Side-chain preferences of a minibinder against an Actinomycetes nucleotidyl transferase domain

The binder covers a surface of helices, strands and loops where hydrophobic side chains lie beside polar and charged ones. This surface belongs to a polymerase nucleotidyl transferase domain-containing protein from Actinomycetes, and the 69-residue minibinder meets it with strands and loops of its own. All structures and binding outcomes here are computed predictions, not measurements.

Target sequence: MTMTVEGRDARVRLDAHAQGIDEVFRRYGAVNPRLFGSVACGEATSENDIDVLVDLVPGQGNDLLRIAGLTGELGGLLGCRVDVVTASILRHGIAETALADAVPL

Starting binder sequence: PGYEFLGKIENDYNTLYIYRNKKGNIVLVYITGYALVVRIIEDDDSSGNMVVADDEDELEEILEKVLNQ

Computed backbone of the complex, before any changes:
């Protein structure tokens, strides 16, 4: 299987912003970040989102507001479309596949 | 009408819709390609009031129930 240029480019962009990404995660109490979806399997295209799965530290505010904030700040930082989720909000039909395919950020 | 649309918060992909239901509670609705979630915010709600829908038909049923409470 040949990894797409966009898949490698997405990973390189994530690595290049690693410190900024960590600061955003810390500010929102997000831990254990993982990639899933097309970027995780190296099949990303220029039209695909970067899909990130995180755990949220309890007691630091409303989960949905934190997830929305993470999505916005990471998208702004990376200059691309980013979708952030937790395992608890994933649709049932997607959750097992996403968790099985997820790779560490 | 018994409930009220208060607005939305949009970033490139995610939309968080904000309502007030008939009882006066804030209801958050989060829709992405991976998630269809309704959360009712009560005074000190840490968990347990979040409902995840598996498809849009289920989401509509949950919303009708939650918004008209």
């Amino acid at each position: 299987m040949t990894m797409t240029v966009e898949g490698r480019d997405a990973r390189v962009r994530l690595d290049a912003h690693a410190q900024g990404i960590d600061e955003v995660f810390r500010r929102y109490g997000a831990v254990n970040p993982r990639l899933f979806g097309s970027v995780a399997c190296g099949e990303a295209t220029s039209e695909n989102d970067i899909d990130v799965l995180v755990d949220l530290v309890p007691g630091q505010g409303n989960d949905l507001l934190r997830i929305a904030g993470l999505t916005g700040e990471l998208g702004g930082l990376l200059g691309c479309r980013v979708d952030v989720v937790t395992a608890s909000i994933l649709r049932h039909g997607i959750a097992e596949t996403a968790l099985a395919d997820a790779v560490p950020l | 009408p018994g409930y009220e649309f208060l607005g939305k918060i949009e970033n490139d992909y995610n939309t968080l819709y904000i309502y007030r239901n008939k009882k006066g509670n804030i209801v958050l609705v989060y829709i992405t390609g991976y998630a269809l979630v309704v959360r009712i915010i009560e005074d000190d709600d840490s968990s347990g009031n979040m409902v995840v829908a598996d498809d849009e038909d289920e989401l509509e049923e949950i919303l009708e129930k939650v918004l008209n409470q």

Each trial mutates the working design, the best binder so far, and is judged against it. Mutations carry forward only where stated.

1. The binder changes G to L at position 33 and A to D at 35. The loop glycine grazes target D83 and R91, and the strand alanine rests on target I89. The pair is predicted to destabilize the complex. No reliable pose emerges, so contacts cannot explain the loss, though a charge beside hydrophobic I89 is a plausible cost.

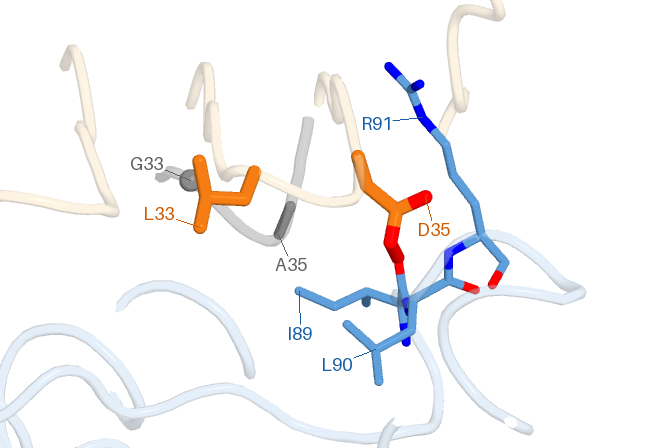
G33L and A35D near target I89, L90 and R91, with old side chains gray, new ones orange and target residues blue. Here and below, any dashes link polar atoms that lie close in one sampled model; the description keeps to bonds found in a majority of the models.

2. The mutations are Y to S at loop position 13, which lies against target D49 and R81, and R to Q at strand position 39, which skims target N62, D63 and L64. Predicted binding is greatly improved, and this becomes the working design. S13 hydrogen-bonds to target D49 and the V82 backbone, Q39 bonds to N62, and binder S46 and S47 join the interface. Shorter polar side chains may allow a closer fit, but neither mutation is isolated.

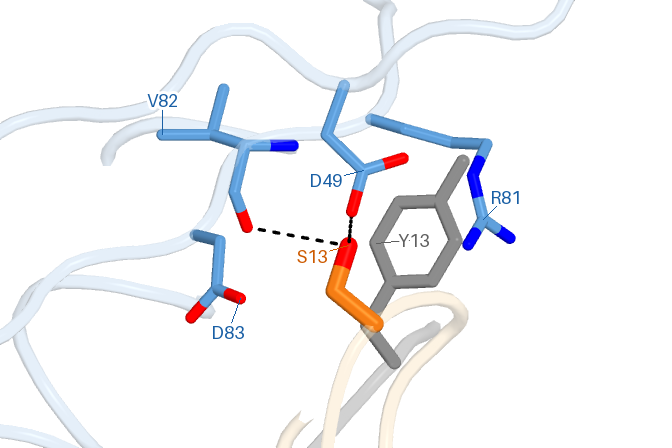
Y13S with target D49, R81, V82 and D83.

3. Q to M at position 39 replaces the amide bonded to target N62. In the prediction, this appears to compromise binding. Methionine leans on target L64 instead, while binder S46 and S47 lose contacts with target D63. The polar link probably helps seat this region.

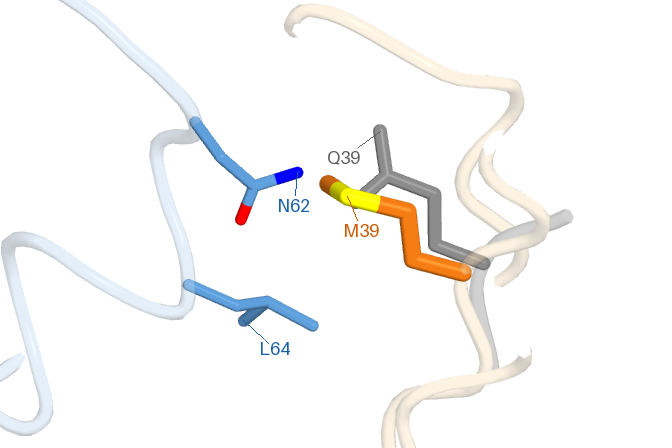
Q39M with target N62 and L64.

4. This trial combines D to Q at position 12, S to H at 47, A to W at 53 and D to N at 54. On the target, the old residues respectively contact R81, touch D63, graze R91, and hydrogen-bond to R91 and H92. The expected effect on affinity is strongly detrimental. Q12 loses a backbone bond to R81, H47 finds no stable partner, and N54 keeps only its bond to the H92 backbone. The thinner polar network is a likely cause.

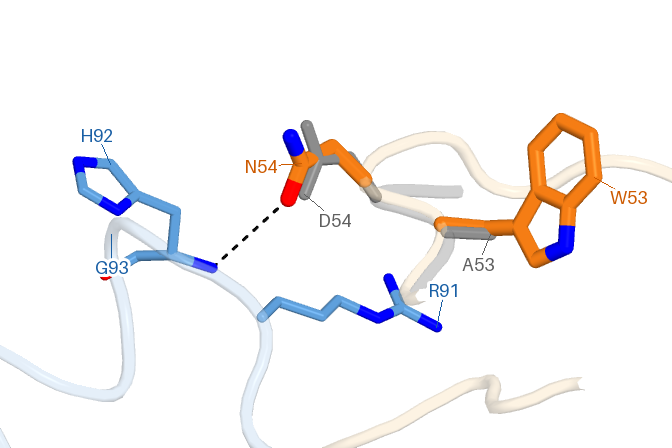
D54N and A53W with target R91, H92 and G93.

5. N to T at loop position 11, which brushes target A68, T71 and G72, accompanies A to V at 35, against target I89. The computed binding verdict is neutral. T11 stays peripheral, and V35 additionally reaches target V85 while binder Y30 loses I89, so gains and losses may cancel.

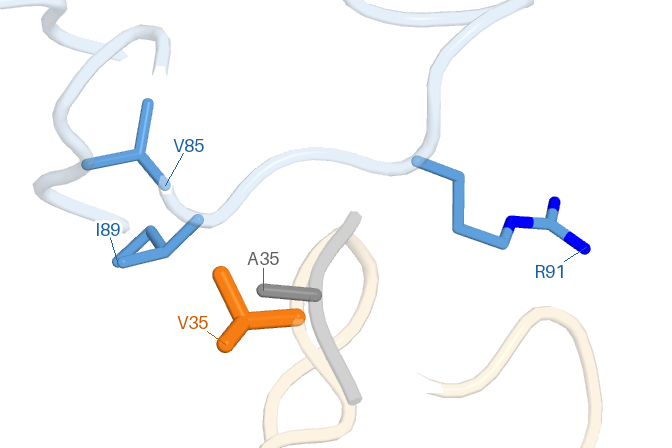
A35V with target V85, I89 and R91.

6. N to S at position 14 shortens a loop residue hydrogen-bonded to target T71. The mutation stabilizes the modelled complex and enters the working design. Serine hardly reaches T71, but binder Y30 now bonds to it, and binder L16 meets target A68. The smaller residue may free T71 for another partner.

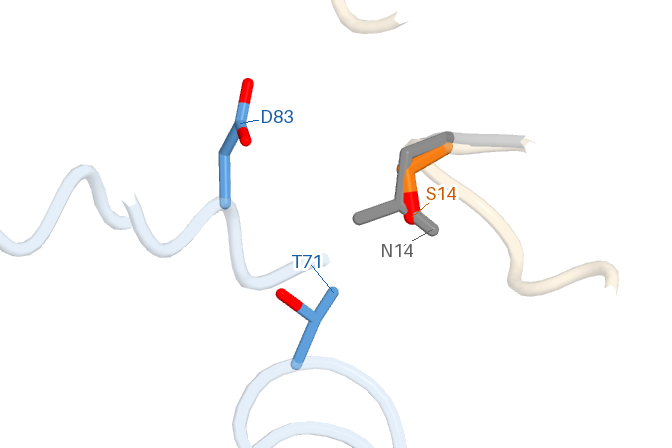
N14S with target T71 and D83.

7. The mutations are L to I at position 28, V to E at 37, A to V at 53 and D to E at 54. Strand residues L28 and V37 cover target L64, with V37 also on I89; A53 grazes target R91, and D54 bonds to target H92. Predicted binding is severely impaired. E37 now holds a charge against L64 and I89, and E54 loses the H92 bonds. Either could account for the decline.

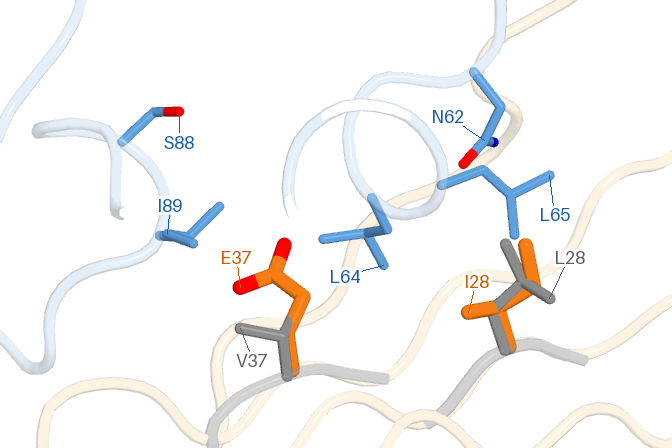
L28I and V37E with target N62, L64, L65, S88 and I89.

8. N to F at position 11 comes with T to S at strand position 32. Here N11 bonds to the backbone of target A68, and T32 touches target D83. The pair appears neutral for computed binding. F11 spreads over target A68, T71 and G72, but S32 withdraws from D83 and binder L16 loses target L65 and A68, perhaps an even trade.

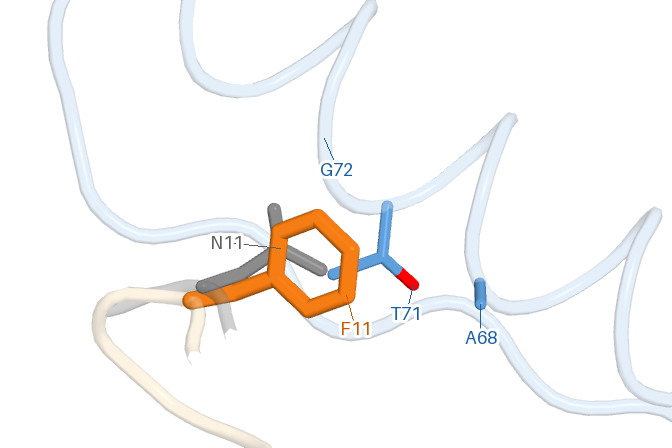
N11F with target A68, T71 and G72.

9. This trial makes Y to F at position 30, Y to Q at 34, S to P at 46 and V to M at 52. Strand residue Y30 bonds to target T71, loop residue Y34 to target D51, and the S46 backbone to target N62 and D63; V52 touches target I89 and H92. The expected effect on affinity is detrimental. Those hydrogen bonds disappear, and M52 retains only I89. Phenylalanine has no hydroxyl and proline no backbone NH, so lost donors plausibly contribute.

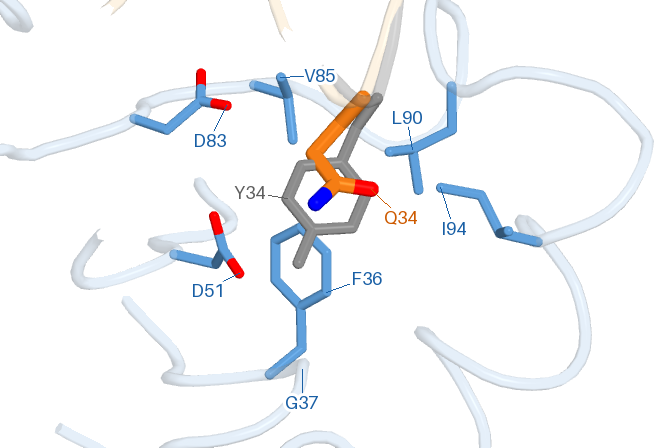
Y34Q with target F36, D51, I94 and neighboring residues.

10. Y to Q at position 34 is made alone, replacing a ring that lies against target F36, D51 and I94. The predicted binding verdict is neutral. Glutamine preserves those contacts, the D51 hydrogen bond and the backbone pairing with target R91. The previous loss therefore probably involves the other mutations.

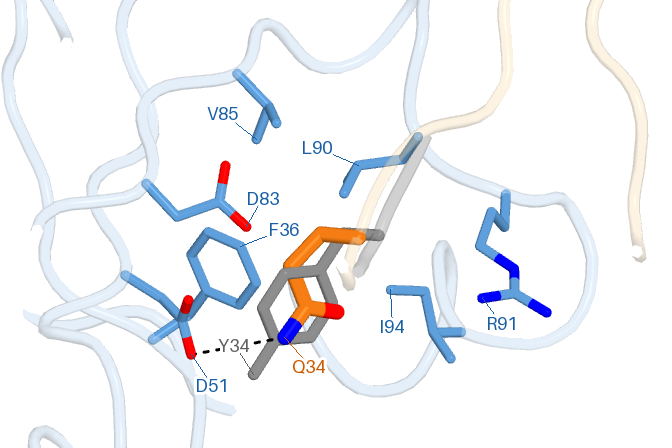
Y34Q with target F36, D51, R91, I94 and neighboring residues.

11. N to F at position 11 is paired with Y to K at 30. N11 contacts target A68 and T71, while Y30 covers target L64, I67, A68 and I89 and bonds to T71. The combination is predicted to destabilize the complex. K30 forms a salt bridge with target D83, which apparently does not repay the loss of the ring and its T71 bond in this setting.

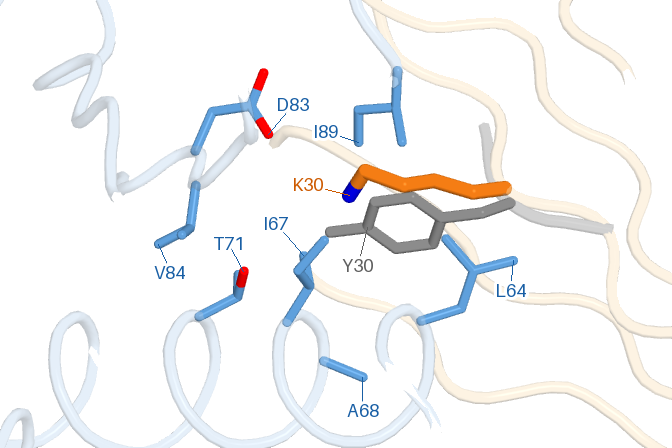
Y30K amid target residues including L64, I67, T71, D83 and I89.

12. A to L at position 35 enlarges the side chain facing target I89. Modelled binding is sharply impaired. Leucine reaches target V85, as valine does, but binder Y34 loses its backbone bond to target R91 and binder T32 leaves target D83. The site seems to have room for valine, whereas leucine may wedge the surfaces apart.

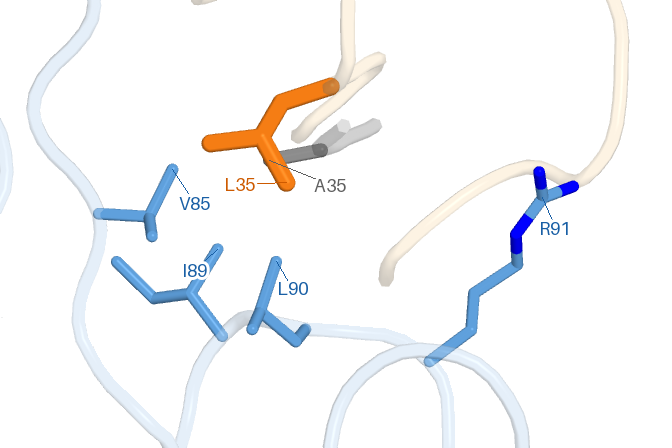
A35L with target V85, I89, L90 and R91.

13. The mutations are N to F at position 11, Y to K at 30, T to S at 32 and G to E at 33. N11 and Y30 engage the target helix around A68 and T71, T32 touches target D83, and G33 skims D83 and R91. In the prediction, the set appears to boost binding, and all four enter the working design. F11 covers the helix, K30 bridges to D83 and bonds to the target V84 backbone, S32 bonds to D83, and the E33 backbone bonds to R91. Only S32 and E33 distinguish this variant from trial 11, so one or both may complete a polar network around the lysine.

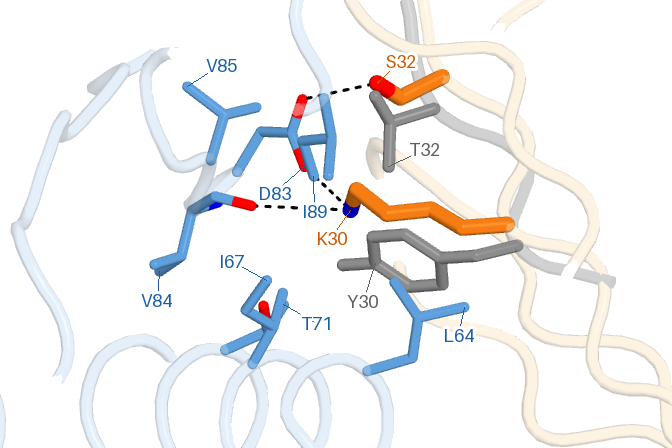
Y30K and T32S amid target residues including L64, I67, D83, V84 and I89.

14. K to L at position 30 removes the amine engaging target D83 and V84. The expected effect on affinity is detrimental. Leucine touches only target L64, S32 loses its bond, and binder E33 sits near the like charges of target D49 and D83. Lysine probably offsets this cluster of acids.

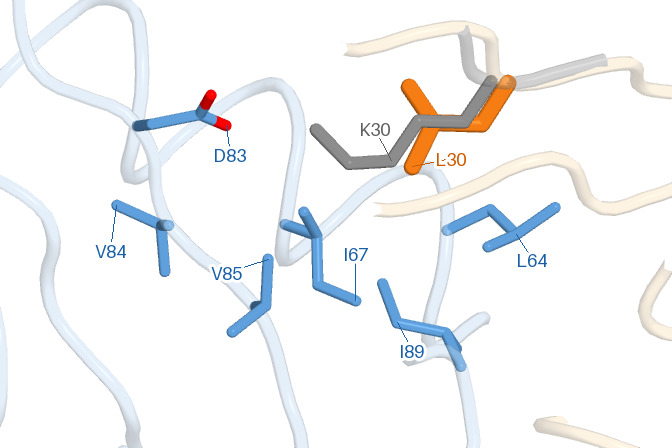
K30L with target L64, I67, D83, V84, V85 and I89.

15. V to I at position 52 lengthens a strand residue resting on target I89 and H92. The computed binding verdict is neutral. Isoleucine keeps the same partners, suggesting that its extra carbon adds little.

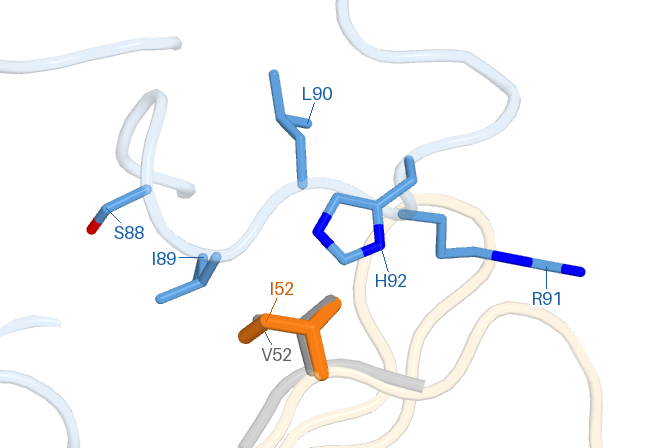
V52I with target S88 through H92.

16. F to S at position 11 joins Q to M at 39. F11 covers target A68, T71 and G72, and Q39 bonds to target N62. The pair is predicted to destabilize the complex greatly. S11 only brushes T71, M39 trades N62 for L64, and binder K30 loses its bond to target V84. The drop exceeds that of trial 3, suggesting that the ring matters in this background, although it brings no evident gain in trial 8.

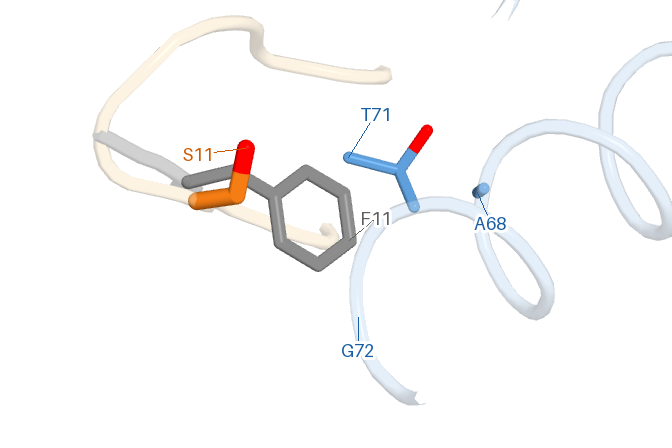
F11S with target A68, T71 and G72.

The best design overall is that of trial 13, which carries S13, Q39, S14, F11, K30, S32 and E33. Its interface is confidently modelled, and its predicted binding is far better than that of the start.

Final binder sequence: PGYEFLGKIEFDSSTLYIYRNKKGNIVLVKISEYALVVQIIEDDDSSGNMVVADDEDELEEILEKVLNQ

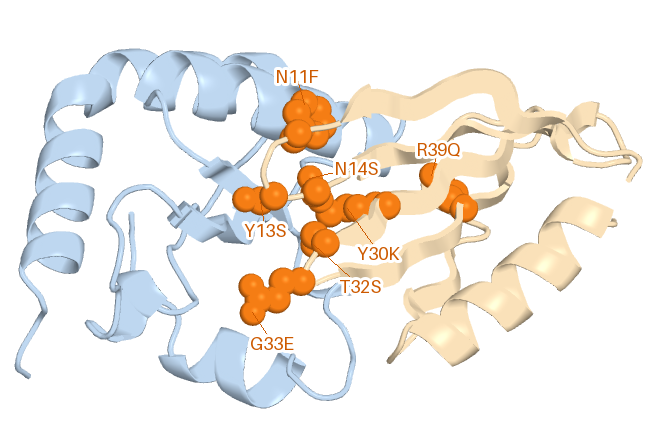
The final complex, with the target pale blue, the binder pale orange and side chains that differ from the start as orange spheres.

The predictions favor a hydrophobic center bordered by hydrogen bonds. Binder L28, A35, V37 and V52 cover target L64 and I89, with valine tolerated at 35 and isoleucine at 52. Around target D83, lysine at binder position 30 is favored in the company of F11, S32 and E33. The border favors serine at 14, glutamine at 39 and, on evidence from combined mutations, serine at 13 and aspartate at 54. Position 34 accepts tyrosine or glutamine, both keeping the backbone bond to target R91. The predictions argue against leucine at 30 or 35 and methionine at 39, and less directly against acids at 35 or 37, proline at 46 and serine at 11.